Client: How does a binder grip a site that mixes charged and polar side chains with a tyrosine and small residues? My target is a regulatory protein from Gammaproteobacteria.

Target: MLDPADFPNAIAFAFEAVGGIGAAAKVCDRSYQALNKWRQAACLPRTDYTGETQYAVLLATEAKHKGNGFEPTWLLSASSPHRVAA

Starting 66-residue minibinder: SNYDLRWMSKEEMAVFERRVDARIAALRAQGKLTGDDDEDDDIFKAVEAPVFAEVAAEHAKRGGLQ

Predicted complex (target, then binder):
Amino acid sequence: MLDPADFPNAIAFAFEAVGGIGAAAKVCDRSYQALNKWRQAACLPRTDYTGETQYAVLLATEAKHKGNGFEPTWLLSASSPHRVAA
Amino acid sequence: SNYDLRWMSKEEMAVFERRVDARIAALRAQGKLTGDDDEDDDIFKAVEAPVFAEVAAEHAKRGGLQ
């Protein structure tokens, strides 16, 4: 069982939960370059937090299929793009 | 969607990342990117596919399939 505490950030955990950044890129229908930027920034695109895109939902759904499920809302809160929030 | 990065070692992944980054930087310097990552995403995918194929072929030469 994957433990989020073993990863540098929640995005890195989510990518491993779906089987790696390549699988995550396939699920989100985005390039490796895009997802690598999310992982480096430790947050999803702003549009996921506004609800315009649903990457957290896509990742969570695939992670559940892989037996490493998490809640989309957990990913959004754990990866919130705040200077002062954790 | 047609490539699986899970077989790559840490070193192979670093090679993949560096080659992709270099090609993207070159396209950006040539003015071939819009600067909007969402609009440029198809270009990123087009760069990544041949780099993946290069790294996979090098992996196969080392006998590391599987």

Consultant: It has to replace the water around those polar groups with suitable partners while covering the nonpolar surfaces. All structures and binding effects here, however plausible, are computed rather than measured.

Client: Can the binder mutant p.Arg6Thr + p.Phe44Tyr out-bind the start?

Consultant: Yes, it is predicted to, and becomes the reference. Loop residue 6 moves from target Gly19 to Ala23. In helix 2, Tyr44 keeps the ring contacts with target Ser31 and Gln33 and adds Ala34. Binder Asp4 also gains a salt bridge to target Lys26. Either change could be responsible.

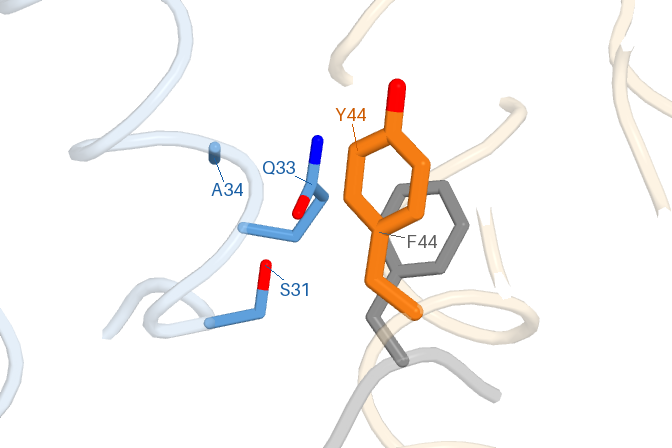
p.Phe44Tyr by target Ser31, Gln33 and Ala34, with the old side chain gray, the new orange and target residues blue. The close-ups each come from a single predicted structure, whose polar contacts are dashed; some don't hold up in repeat predictions, and the text doesn't count them.

Client: Would p.Leu5Ser + p.Ile24Ser bind weaker or stronger?

Consultant: Weaker, the prediction says. Ser5 only grazes target Gly22, where leucine rested, and Ser24 trades packing against target Gln33 for a hydrogen bond. Lost nonpolar contact may outweigh the polar gain.

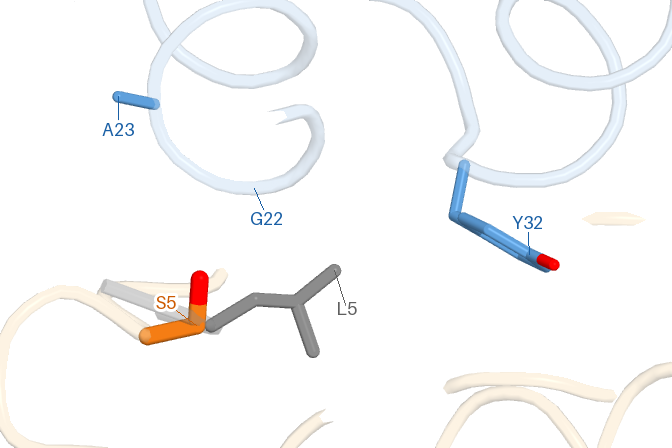
p.Leu5Ser with target Gly22, Ala23 and Tyr32.

Client: Describe how p.Thr6Gln + p.Glu48Tyr binds.

Consultant: Far more weakly than the reference, as modelled. No reliable pose emerges. In the reference, Thr6 touches target Ala23, and Glu48 hydrogen-bonds to the backbone of target Tyr32 and Gln33, a job a bulky phenol probably cannot copy.

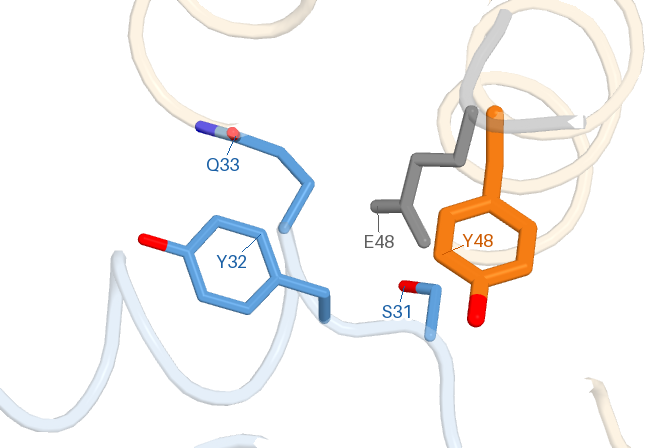
p.Glu48Tyr with target Ser31, Tyr32 and Gln33.

Client: Does p.Asp21Glu + p.Asp38Asn bind less well?

Consultant: No, it is predicted to bind better, and both changes carry forward. Glu21 keeps a hydrogen bond to target Tyr32 but drops one to Asn36, while Asn38 gives up a salt bridge to target Arg30. These contacts do not explain the gain.

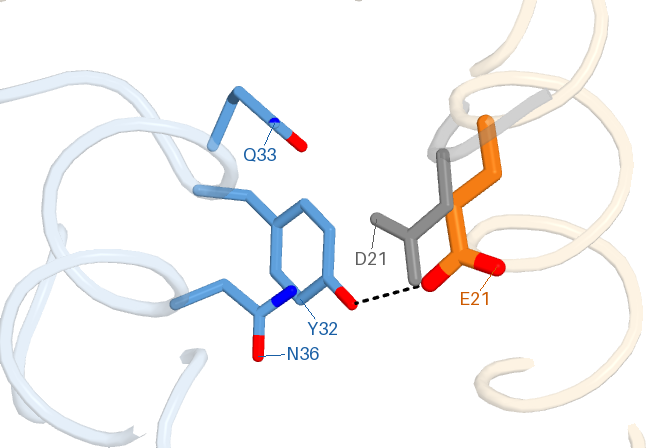
p.Asp21Glu with target Tyr32, Gln33 and Asn36.

Client: Can p.Glu21Asp + p.Glu48Ala out-bind this new reference?

Consultant: No, it is predicted to fall far short, and cannot be placed with confidence. Aspartate at binder position 21 was tolerated earlier, so suspicion falls on Ala48, which lacks the carboxylate that holds the target backbone.

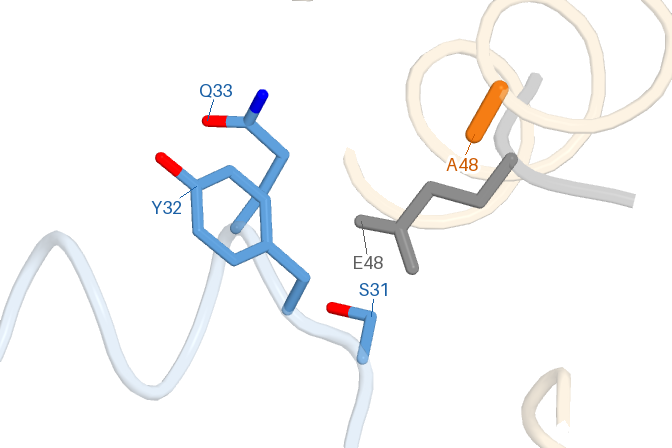
p.Glu48Ala with target Ser31, Tyr32 and Gln33.

Client: Would p.Thr6Tyr + p.Asp41Tyr be weaker or stronger?

Consultant: Much weaker is the expectation, with no dependable pose. Binder Asp41 normally hydrogen-bonds to both backbone and side chain of target Ser31. A large ring may not fit there, or where Thr6 meets target Ala23.

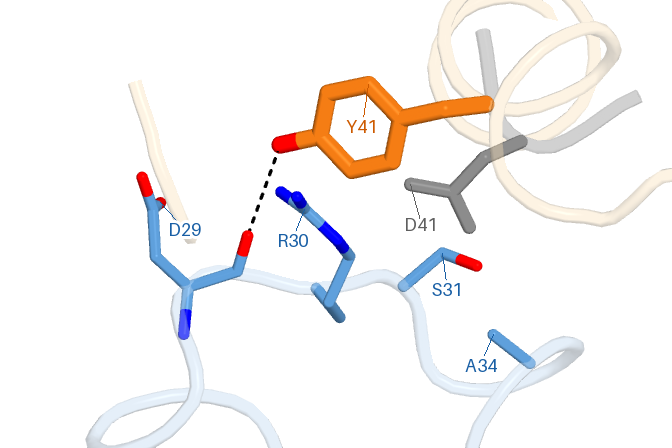
p.Asp41Tyr with target Asp29, Arg30, Ser31 and Ala34.

Client: How does p.Tyr44Leu + p.Lys45Tyr compare?

Consultant: Its computed binding is far weaker. Leu44 keeps target Gln33 but loses Ser31 and Ala34. Tyr45 hydrogen-bonds to the target's Ser31 backbone, but forfeits lysine's salt bridge and backbone bond to target Asp29, plausibly a poor trade.

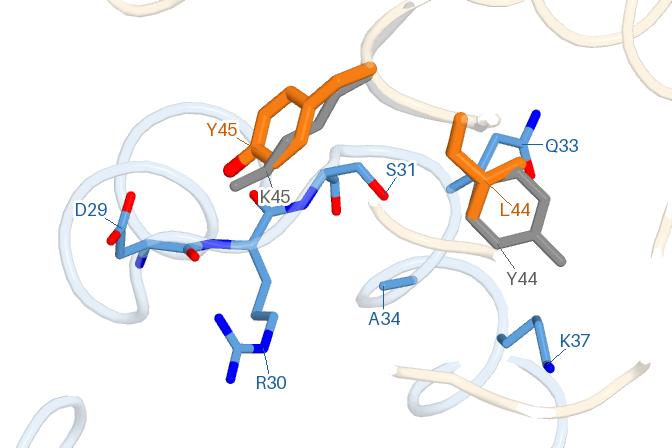
p.Tyr44Leu + p.Lys45Tyr with target Asp29, Arg30, Ser31, Gln33, Ala34 and Lys37.

Client: Does p.Tyr3Phe + p.Asp37Val bind less well?

Consultant: No, about as well by prediction, so the reference stays. Binder residue 3 loses a faint touch on target Ser31. Val37 surrenders the salt bridge to target Lys37 but lies against it and Ala34, which may compensate.

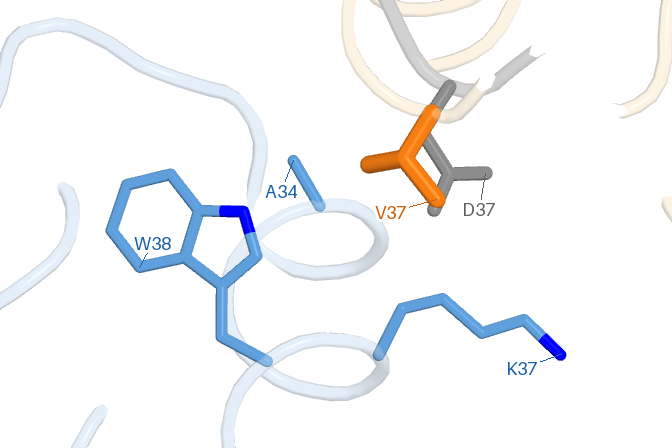
p.Asp37Val with target Ala34, Lys37 and Trp38.

Client: Can p.Tyr3Phe + p.Met13Ser beat the reference?

Consultant: No, its modelled binding falls short. Phe3 again makes no lasting contact, and Ser13 loses methionine's hold on target Tyr32. Since Phe3 also appears in the preceding tie, the shortened residue 13 is the likelier cause.

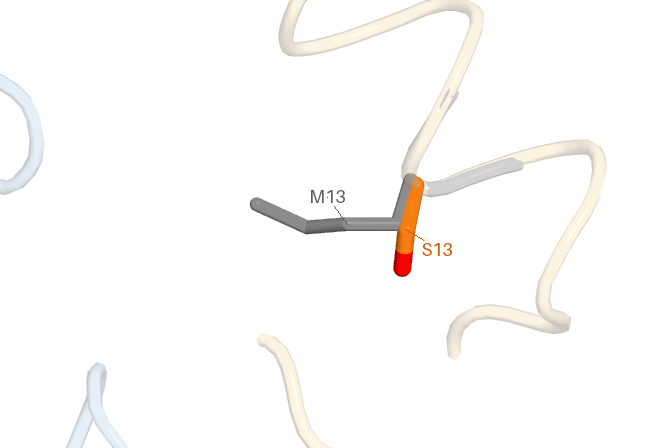
p.Met13Ser, with the old binder overlaid on the new pose and no target residue near enough to draw.

Client: Would p.Thr6Met + p.Asn38Gln bind weaker or stronger?

Consultant: Far weaker, by prediction. Met6 leaves target Ala23 and merely brushes Glu16 and Gly19, while Gln38, like asparagine, hardly reaches target Arg30. Binder Asp4 loses its bridge to target Lys26, suggesting a displaced loop.

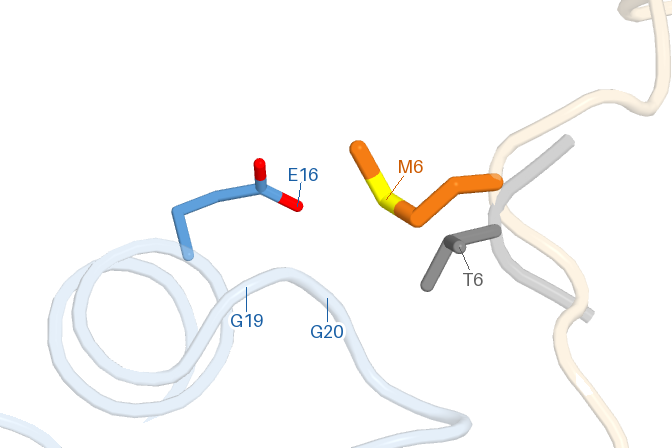
p.Thr6Met with target Glu16, Gly19 and Gly20, the old binder overlaid on the new pose.

Client: Describe the binding of p.Asn2Asp + p.Trp7Phe.

Consultant: It is predicted to bind more tightly and becomes the reference. Neither loop position touches the target steadily before or after, so the contacts offer no explanation.

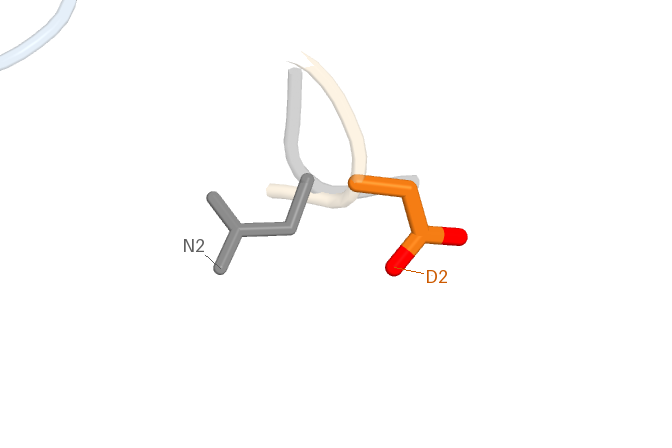
p.Asn2Asp, with no target residue near enough to draw.

Client: Does p.Phe16Ile + p.Arg28Leu bind less well?

Consultant: Yes, far less well, as computed. In helix 1, Ile16 loses the ring's contact with target Tyr32. Leu28 removes a positive charge near target Lys37, but any relief seems outweighed, and the binder loop also loses target Ala23 and Lys26.

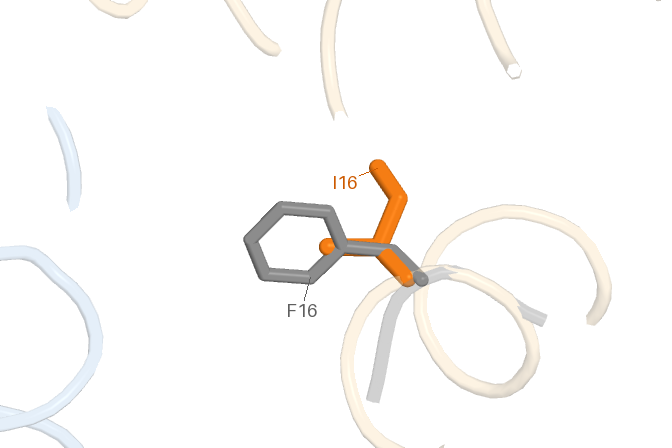
p.Phe16Ile, with the old binder overlaid on the new pose and no target residue near enough to draw.

Client: Can p.Thr6Arg + p.Glu21Asn out-bind the reference?

Consultant: No, it is expected to fall short. Arg6 keeps target Ala23 and adds Lys26, though like charges may repel. Glu21, which in this reference hydrogen-bonds to target Tyr32 and Asn36, gives way to an asparagine bonded to target Gln33 instead.

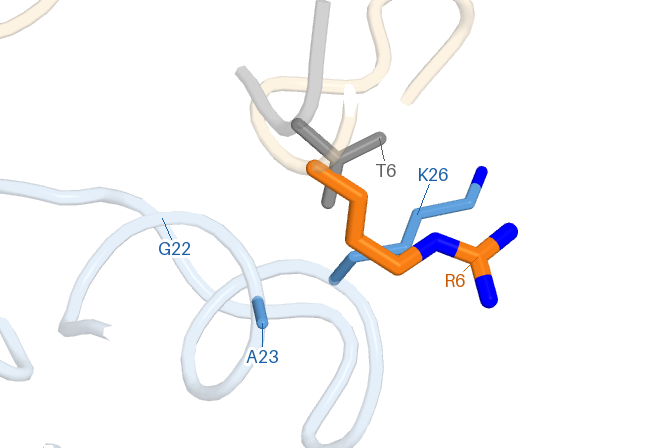
p.Thr6Arg with target Gly22, Ala23 and Lys26.

Client: Would p.Leu5Asn + p.Glu21Leu be weaker or stronger?

Consultant: Much weaker, as modelled. Asn5 lets go of target Gly22, and its loop neighbours lose target Ala23 and Lys26. Leu21 only skims target Gln33 and cannot make glutamate's hydrogen bonds. Both reversals of polarity may contribute.

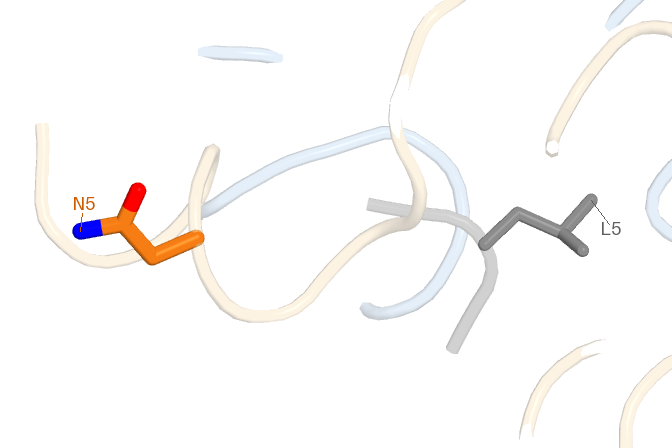
p.Leu5Asn, with the old binder overlaid on the new pose and no target residue near enough to draw.

Client: How does p.Phe16Trp + p.Lys45Gln compare?

Consultant: Its predicted binding is far weaker. Trp16 still meets target Tyr32, but neutral Gln45 loses target Asp29 and Arg30, keeping only Ser31. The missing charge is a plausible cause, though loop contacts with target Gly22 and Lys26 also vanish.

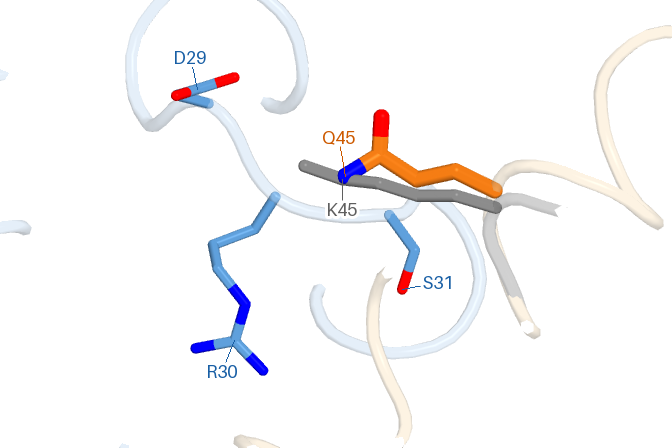
p.Lys45Gln with target Asp29, Arg30 and Ser31.

Client: Does p.Phe16His + p.Arg28Tyr bind less well?

Consultant: Yes, much less well in the prediction. His16 stays against target Tyr32, and Tyr28 removes the charge near target Lys37 without finding a steady partner. The pose shifts, and the loop loses target Ala23 and Lys26. A more polar ring may seat helix 1 differently, but neither change is tested alone.

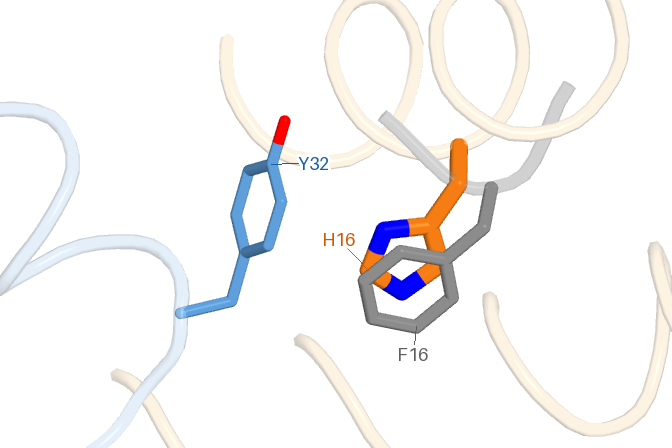
p.Phe16His with target Tyr32.

Client: Which design comes out best?

Consultant: The one carrying p.Asn2Asp + p.Arg6Thr + p.Trp7Phe + p.Asp21Glu + p.Asp38Asn + p.Phe44Tyr. It is predicted to bind far better than the start, with a confidently modelled interface.

Final sequence: SDYDLTFMSKEEMAVFERRVEARIAALRAQGKLTGDDNEDDDIYKAVEAPVFAEVAAEHAKRGGLQ

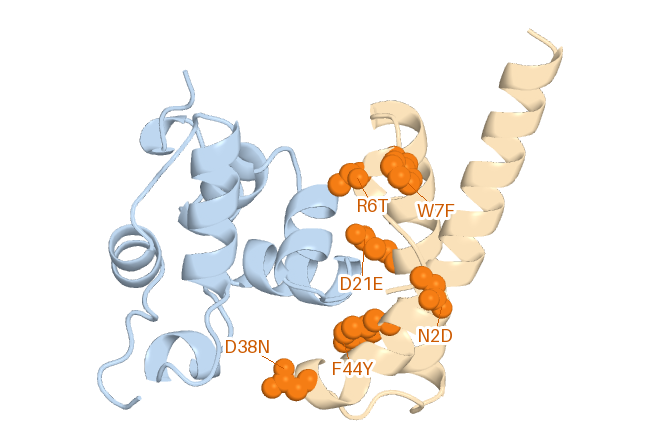
The final complex, with the target pale blue, the binder pale orange and side chains that differ from the start as orange spheres.

Client: So what does this target want from a binder?

Consultant: The predictions favor polar anchors on helix 2: Asp41 for target Ser31, Lys45 for target Asp29, and Glu48 for the backbone of target Tyr32 and Gln33. Beside them, aromatic Tyr44 covers target Ser31 and Gln33.

On helix 1, they favor nonpolar Met13, Phe16 and Val20 around target Tyr32, Ile24 against target Gln33, and Glu21 as a hydrogen-bond partner. In the loop, they favor acidic Asp4 by target Lys26, nonpolar Leu5 on target Gly22 and compact Thr6 on target Ala23. Binder position 37 appears more tolerant.

They disfavor removing the anchors' charges, enlarging residue 6, and making the packing residues small or polar. Neither mutant replacing binder Arg28 helps, despite its nearness to target Lys37, though both also alter Phe16. Because every change comes paired, each single-position preference remains an inference.